User: Here is a nanobody designed against 60S ribosomal protein L14 from flowering plants. How does it sit?

Target sequence: MRYVEIGRLALVNYGKEYGRLLVIVDVIDQNKALVDAPDMVRSQMNLKRLSLTDIKIDIKRVPKKRALIEAMETAEGWNYQAGACKTQKGE

Starting nanobody: EVKLVESGGGLVQPGGSLRLSCAASGSLSSFLQVGWYRQTPGKQRDLVADILDGGNTNYGDSVKGRFTISRDNTKNTVYLQMNSLKPEDTAVYYCYGRKGFRKYYWGQGTQVTVSS

Backbone model:
């Protein structure tokens, strides 16, 4: 099932930033999480704004930005060497 | 490979209705987000409507109350019901889908023309 937890990917489901994909990097309390993504400034967000996805990545709590980006790239299955991972080429 | 194919566009009179369809070649349920953008010549693509994996929807301000997005995962199809069409709705409508942070997919577009 989809739990509120460190490493859970979520989508902003209303308001400003609707549709932004981000990662829960810490659970602050029952109403708020610390969230981040490669193209944003890490910030707090009310959990009611988040629709949890099935995607969970393996990260430590409050990781450094570079570590977060590397974990996201790994989870999307990108394989540079042989092109074995099926992603959108040339994009 | 993932393909999105739009259909249902055409010429319609003001006040009329059209329903657009977007067929996905793979499983629609694997998309985090699916929806529609539209583009008029010389302008940027504008959001028309989309629907998130969890069911939340969003609409562009100019189409709220007139357009309805829906999906049928069993038919791998996204629908856009367009009612009370206006000449301003004339555009190429593009289906789009998102599978990840950098995994976006676009259809080829279908023309909708609202004119007397």

Expert: All structures and effects here are predictions, with no binding measurements behind them. Numbering is sequential along each chain, not by an antibody scheme.

CDR1's Leu32 rests on target Leu21, Thr53 and Ile55. In CDR2, Asp50 hydrogen-bonds to target Tyr18, Asn58 lies against that tyrosine, and Leu52 touches target Leu11, Asn13 and Tyr18. Binder Asp53 forms a salt bridge with target Arg2, while binder Asn56 meets target Asn13 and Ser51. In CDR3, Arg98 hydrogen-bonds to the backbone of target Gly19, Phe101 lies against target Leu21, Pro38, Asp39 and Met72, and Lys103 reaches target Glu76 and Thr87.

User: What does the binder edit Tyr104→Val do?

Expert: Predicted affinity is about unchanged. This CDR3 tyrosine only grazes target Gln88, so there seems little to lose when valine makes no lasting contact. The pose shifts and binder Arg102 meets target Glu73, but the starting design remains the incumbent, the best so far.

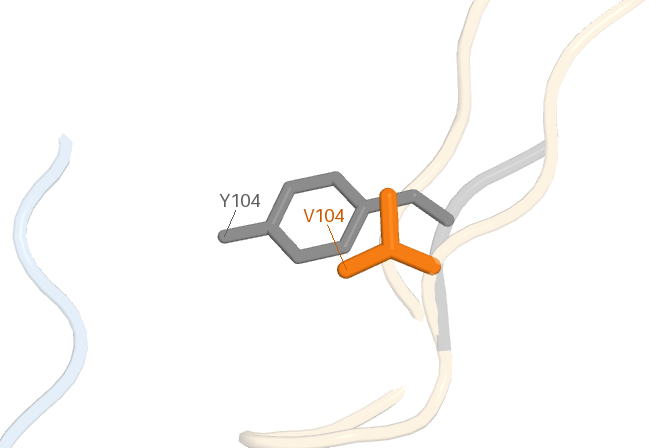
Tyr104→Val, with no target residue near enough to draw; close-ups show old side chains in gray, new ones in orange and target residues in blue. These views use one predicted model apiece and draw its polar contacts as dashes; the text counts only contacts that most of the models share.

User: And Leu52→Arg in CDR2?

Expert: It is predicted to weaken binding greatly. Leucine nestles against target Leu11, Asn13 and Tyr18, whereas the mutant has no reliable pose. A long, charged side chain probably suits this partly hydrophobic patch poorly.

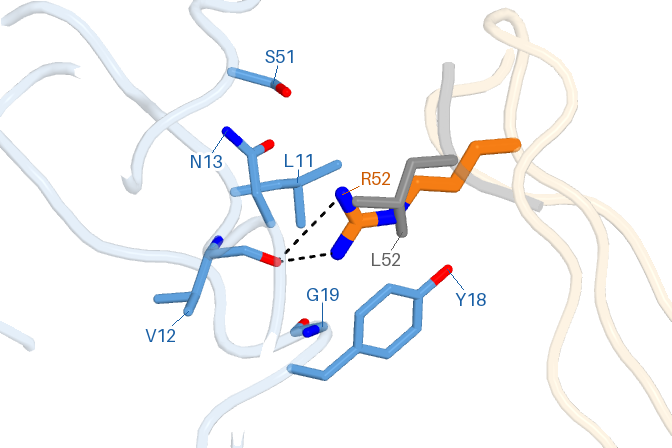
Leu52→Arg with target Leu11, Asn13 and Tyr18.

User: What about Leu52→Ile + Phe101→Trp?

Expert: Predicted affinity is higher, and this mutant becomes the incumbent. Isoleucine keeps leucine's partners. Tryptophan keeps those of phenylalanine, including a backbone hydrogen bond to target Glu76, and also reaches target Ala37. The backbone of binder Lys103 gains a bond to that glutamate too. The larger ring may cover the surface better, but neither edit can be credited alone.

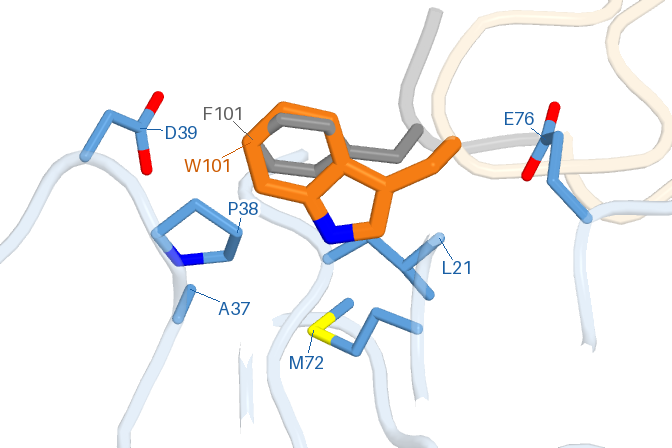
Phe101→Trp with target Leu21, Ala37, Pro38, Asp39, Met72 and Glu76.

User: How does Ile52→Lys fare?

Expert: It is predicted to be very harmful. Isoleucine's fit against target Leu11, Asn13 and Tyr18 gives way to an uncertain pose. As with arginine, the likely trouble is length and charge where a compact hydrocarbon fits.

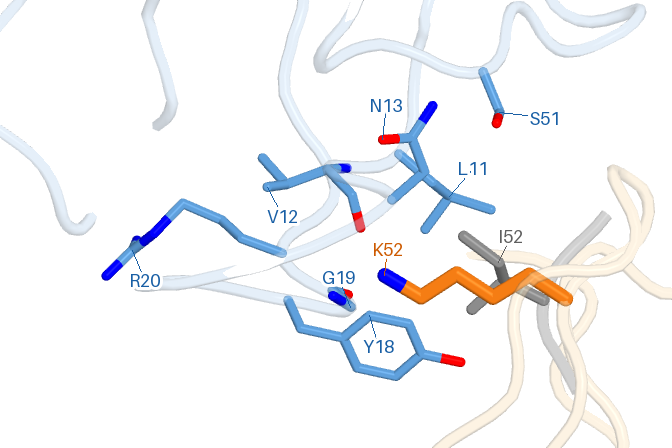
Ile52→Lys, laid onto the earlier pose, with target Leu11, Asn13 and Tyr18.

User: Suppose we make Ile52→Phe + Asp53→Ser?

Expert: Predicted affinity is far lower, and the binder cannot be placed with confidence. The ring may crowd isoleucine's spot beside target Leu11 and Tyr18, and serine lacks the charge for aspartate's salt bridge with target Arg2. Either could be responsible.

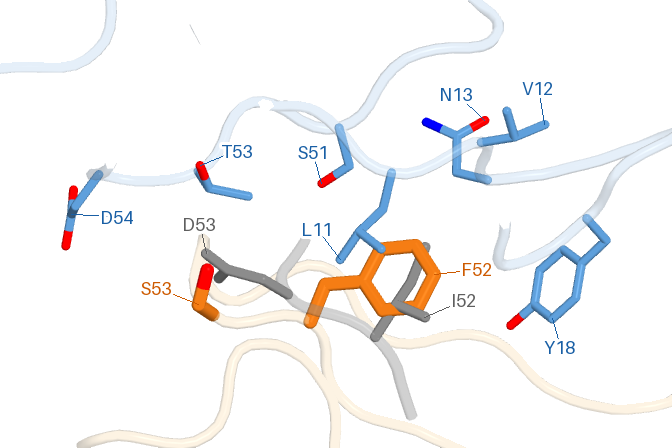
Ile52→Phe + Asp53→Ser with target Leu11, Asn13, Tyr18 and Thr53.

User: And Asp53→Ser + Arg98→Gly?

Expert: Together they are predicted to weaken binding severely, leaving no dependable pose. They remove the side chains that bond to target Arg2 and the backbone of target Gly19. Both links may be anchors, though this mutant cannot separate them.

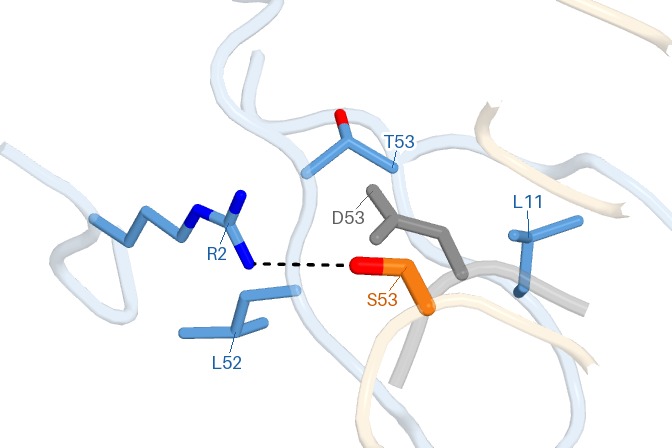
Asp53→Ser with target Arg2, Leu11, Leu52 and Thr53.

User: What happens with Asn56→His in CDR2?

Expert: It is predicted to be harmless but no real gain, so the incumbent stays. Histidine gives up asparagine's hydrogen bond to the backbone of target Asn13. It still lies against that residue, and its own backbone still bonds to target Tyr18, which may suffice.

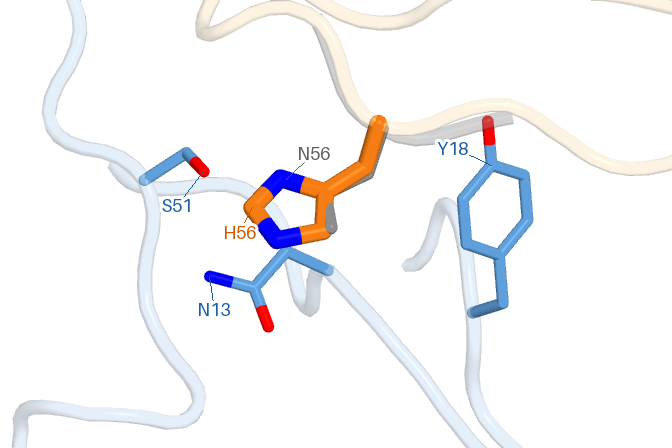
Asn56→His with target Asn13, Tyr18 and Ser51.

User: How about Trp101→Asn in CDR3?

Expert: This is predicted to strengthen binding, giving a new incumbent. The pose shifts: position 101 leaves the target patch around Leu21, Pro38 and Met72 and settles against target Trp78, with a hydrogen bond between their backbones. Binder residues 101 to 103 lose their backbone bonds to target Glu76, and binder Leu32 leaves target Ile55. A small polar residue may let the loop seat differently, though the contacts alone do not explain the gain.

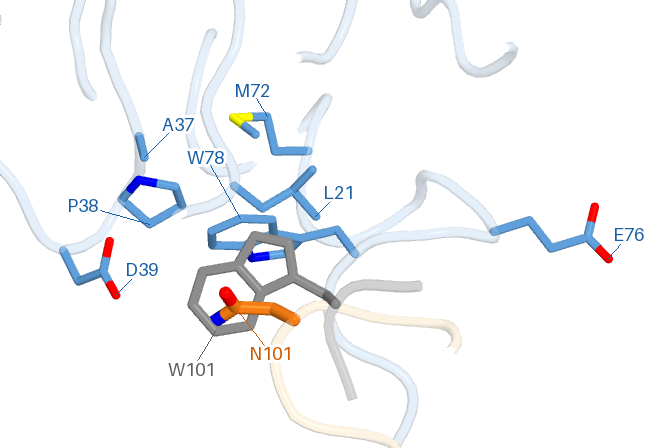
Trp101→Asn with target Leu21, Pro38, Met72, Glu76 and Trp78.

User: What does Ile51→Gly do?

Expert: Predicted affinity is lower. Both residues merely brush target Tyr18, and new backbone hydrogen bonds even join binder Asp53 to target Ser51 and binder Asn101 to target Gly77. The contacts do not account for the drop; perhaps isoleucine supports the shape of CDR2.

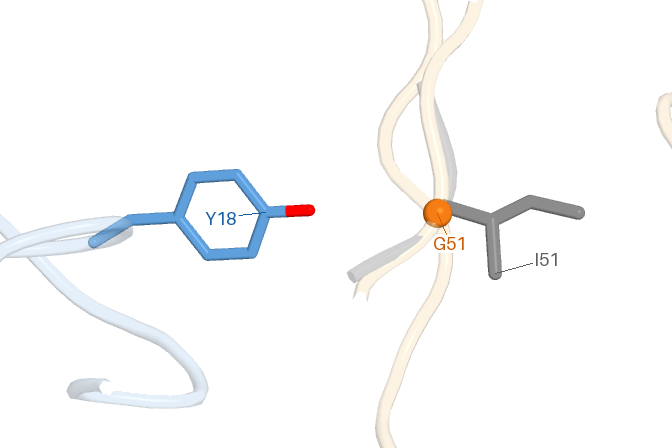
Ile51→Gly with target Tyr18.

User: And Leu32→Met in CDR1?

Expert: That edit is predicted to be harmful. Leucine rests on target Leu21 and Thr53, while methionine touches target Leu11 instead. The flexible, unbranched chain may fill this spot less well, and a new backbone bond from binder Asp53 to target Ser51 does not compensate.

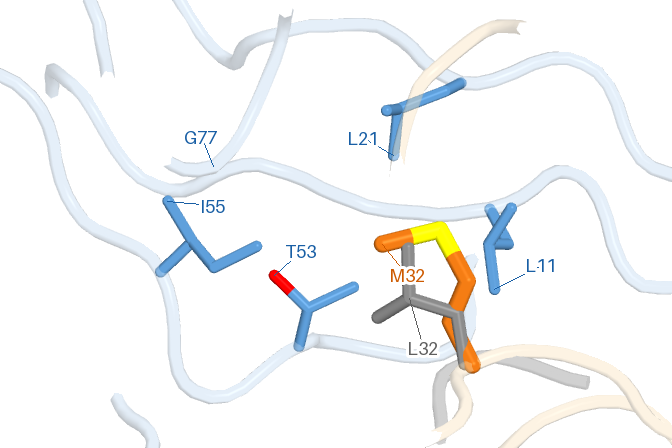
Leu32→Met with target Leu11, Leu21 and Thr53.

User: What of Arg102→Pro?

Expert: Predicted affinity is much lower, with no trustworthy pose. This arginine has no persistent target contact, so lost side-chain interactions are an unlikely cause. Proline restricts the backbone and lacks an amide hydrogen, which could distort CDR3 right beside binder Asn101.

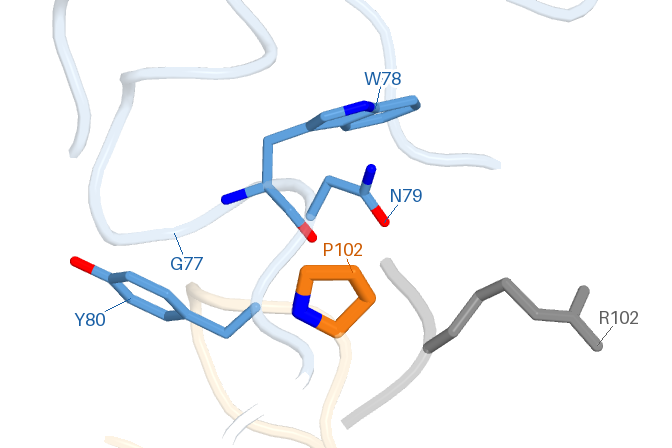
Arg102→Pro, laid onto the earlier pose, with target Gly77, Trp78, Asn79 and Tyr80.

User: How does Asn56→His + Arg98→Tyr come out?

Expert: The pair is predicted to be very harmful, and its pose is unresolved. The original side chains hydrogen-bond to the target backbone at Asn13 and Gly19, respectively. Since histidine was tolerated earlier, losing arginine is the likelier cause, though that comparison involves a different incumbent.

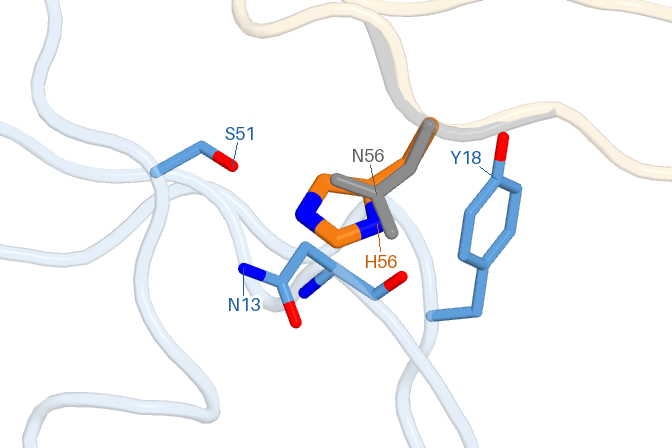
Asn56→His, laid onto the earlier pose, with target Asn13, Tyr18 and Ser51.

User: What about Asn101→Asp?

Expert: It is predicted to weaken binding sharply. Asparagine's packing and backbone bond with target Trp78 disappear, and aspartate only skims target Ile55, Gly77 and Trp78, although binder Tyr104 now meets target Cys85. The two side chains are nearly the same size, so the negative charge is the probable problem.

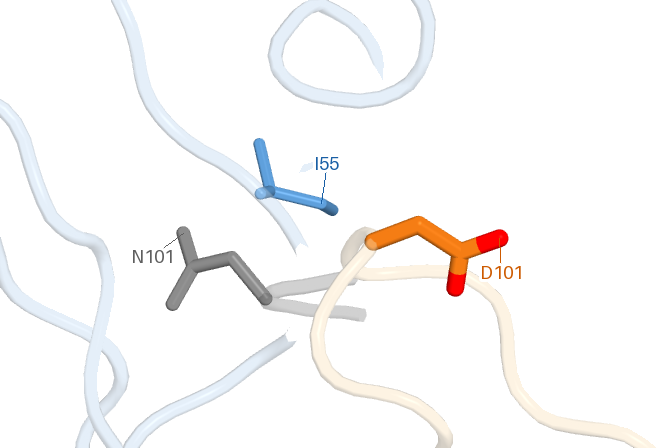
Asn101→Asp, with the old binder laid onto the new pose, near target Ile55.

User: And Asn56→His alone, on the present incumbent?

Expert: Here it is predicted to be helpful, and the mutant takes over as incumbent. Histidine again drops the hydrogen bond to the backbone of target Asn13 while staying against that residue. This time its backbone bond to target Tyr18 is an addition, whereas the earlier incumbent already had it. That may explain the different outcomes.

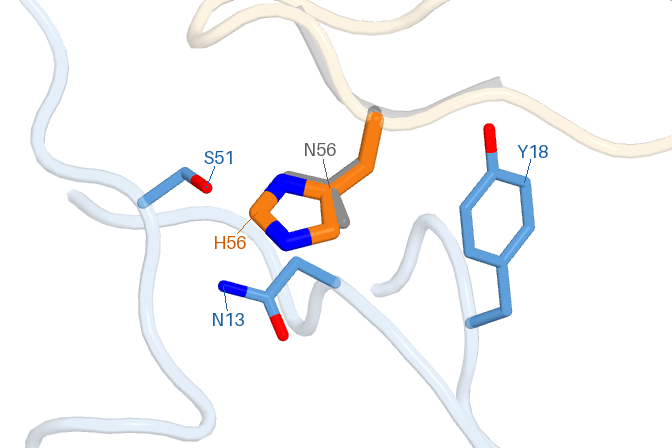
Asn56→His with target Asn13, Tyr18 and Ser51.

User: What do Leu32→Ile + Asn101→Trp do?

Expert: Predicted affinity is lower. Isoleucine adds target Leu11 and Ile55 to leucine's partners. Tryptophan leaves target Trp78 for a patch including Leu21, Pro38, Met72 and Glu76. The pose shifts, bringing binder Arg102 to target Glu76 and Trp78, but binder Asp50 stops packing against target Tyr18 and binder Lys99 leaves target Tyr80. Those losses may outweigh the broader contact. This fits the earlier preference for asparagine, although the edits are not separated.

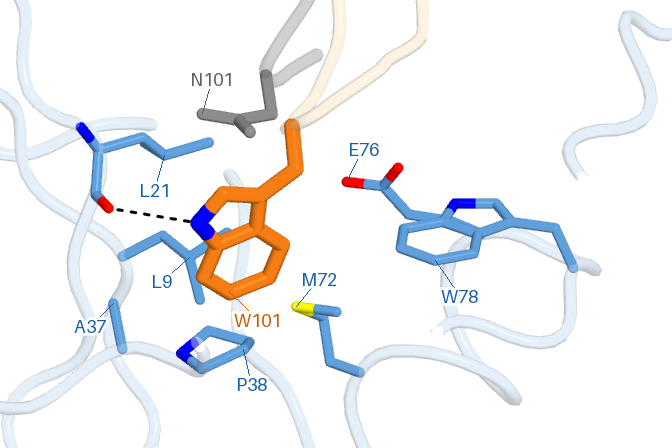
Asn101→Trp with target Leu21, Pro38, Met72, Glu76 and Trp78.

User: How does Arg98→Trp fare?

Expert: It is predicted to weaken binding drastically, and no convincing pose emerges. Arginine hydrogen-bonds to the backbone of target Gly19, which a rigid ring probably cannot reach in the same way. Every replacement tried here accompanies a large drop, and this one isolates the position.

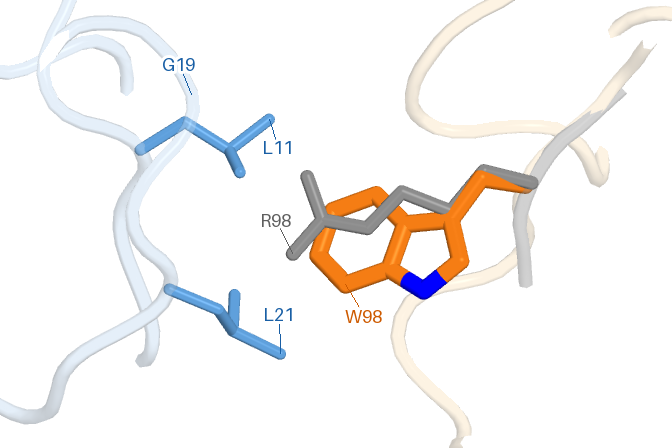
Arg98→Trp, laid onto the earlier pose, with target Leu11, Gly19 and Leu21.

User: And Gly100→Arg?

Expert: The edit is predicted to be harmful. Glycine lightly touches target Leu21, Gly77, Trp78 and Tyr80. Arginine bonds to the backbone of target Ala75, but the pose shifts, parting binder Lys99 from target Tyr80 and breaking the backbone bond between binder Asn101 and target Trp78. Glycine's smallness likely lets the loop lie close.

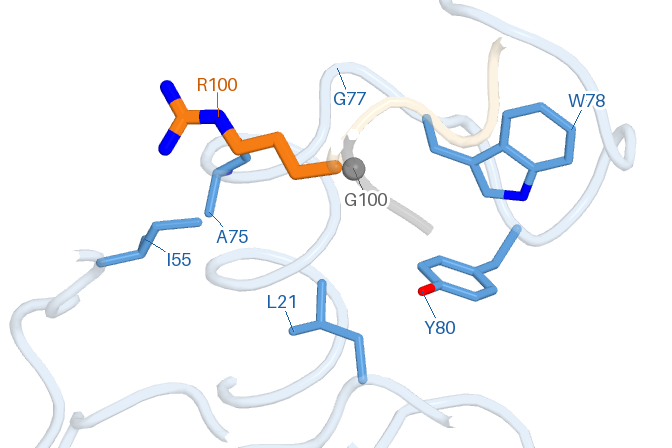
Gly100→Arg with target Ala75, Gly77, Trp78 and Tyr80.

User: What happens with Asp53→Glu?

Expert: Predicted affinity is lower. Glutamate keeps the salt bridge with target Arg2, packs against it, and adds a backbone bond to target Ser51. The contacts offer no explanation, though a longer side chain may cost more to hold in place.

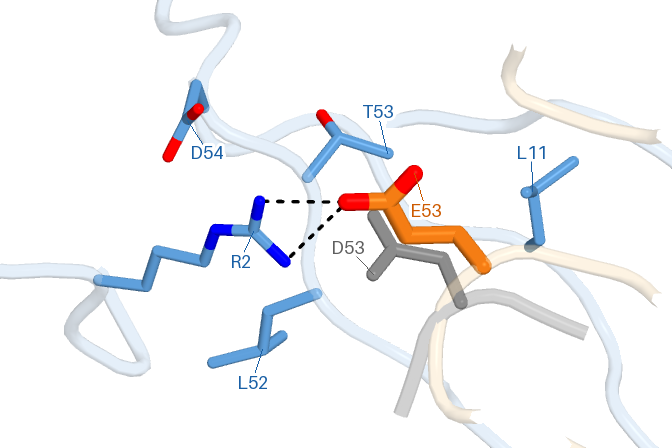
Asp53→Glu with target Arg2, Leu11 and Thr53.

User: What about Asn58→Trp?

Expert: It is predicted to be very harmful. Tryptophan lies against target Tyr18 as asparagine does, but the pose shifts and binder Lys99 loses target Tyr80. Extra bulk in CDR2 may tilt the binder enough to disturb CDR3.

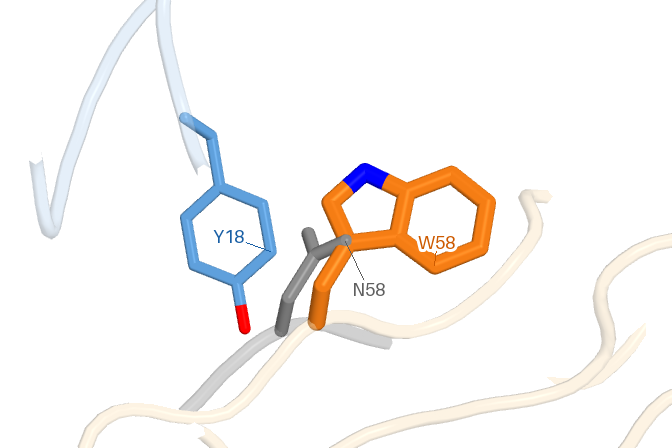
Asn58→Trp with target Tyr18.

User: Which design is best overall?

Expert: The incumbent carrying Leu52→Ile + Asn56→His + Phe101→Asn. Its predicted affinity is far higher than the starting design's, though the modelled interface is only moderately certain.

Final nanobody: EVKLVESGGGLVQPGGSLRLSCAASGSLSSFLQVGWYRQTPGKQRDLVADIIDGGHTNYGDSVKGRFTISRDNTKNTVYLQMNSLKPEDTAVYYCYGRKGNRKYYWGQGTQVTVSS

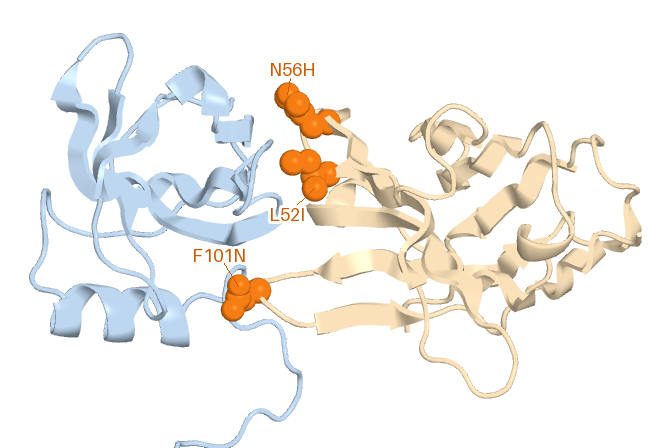
The final complex, with the target pale blue, the binder pale orange and side chains that differ from the start as orange spheres.

User: So what does this target want from a binder?

Expert: The predictions favor a close fit around target Tyr18, made by binder Asp50, Ile52, His56 and Asn58. Position 52 suits a branched aliphatic side chain that also reaches target Leu11, and position 58 prefers asparagine to a large ring. Alongside, they favor binder Leu32 against target Leu21 and Thr53, the short acid Asp53 facing target Arg2, and Arg98 bonding to the backbone of target Gly19.

In CDR3, they favor tiny Gly100 and small, neutral Asn101 against target Trp78, with binder Lys99 and Lys103 resting on target Tyr80.

They disfavor long positive side chains at binder position 52, glycine at 51, a ring at 98, arginine at 100, a negative charge at 101 and proline at 102. Extra contacts alone are a poor guide, since several mutants gain them while predicted affinity falls.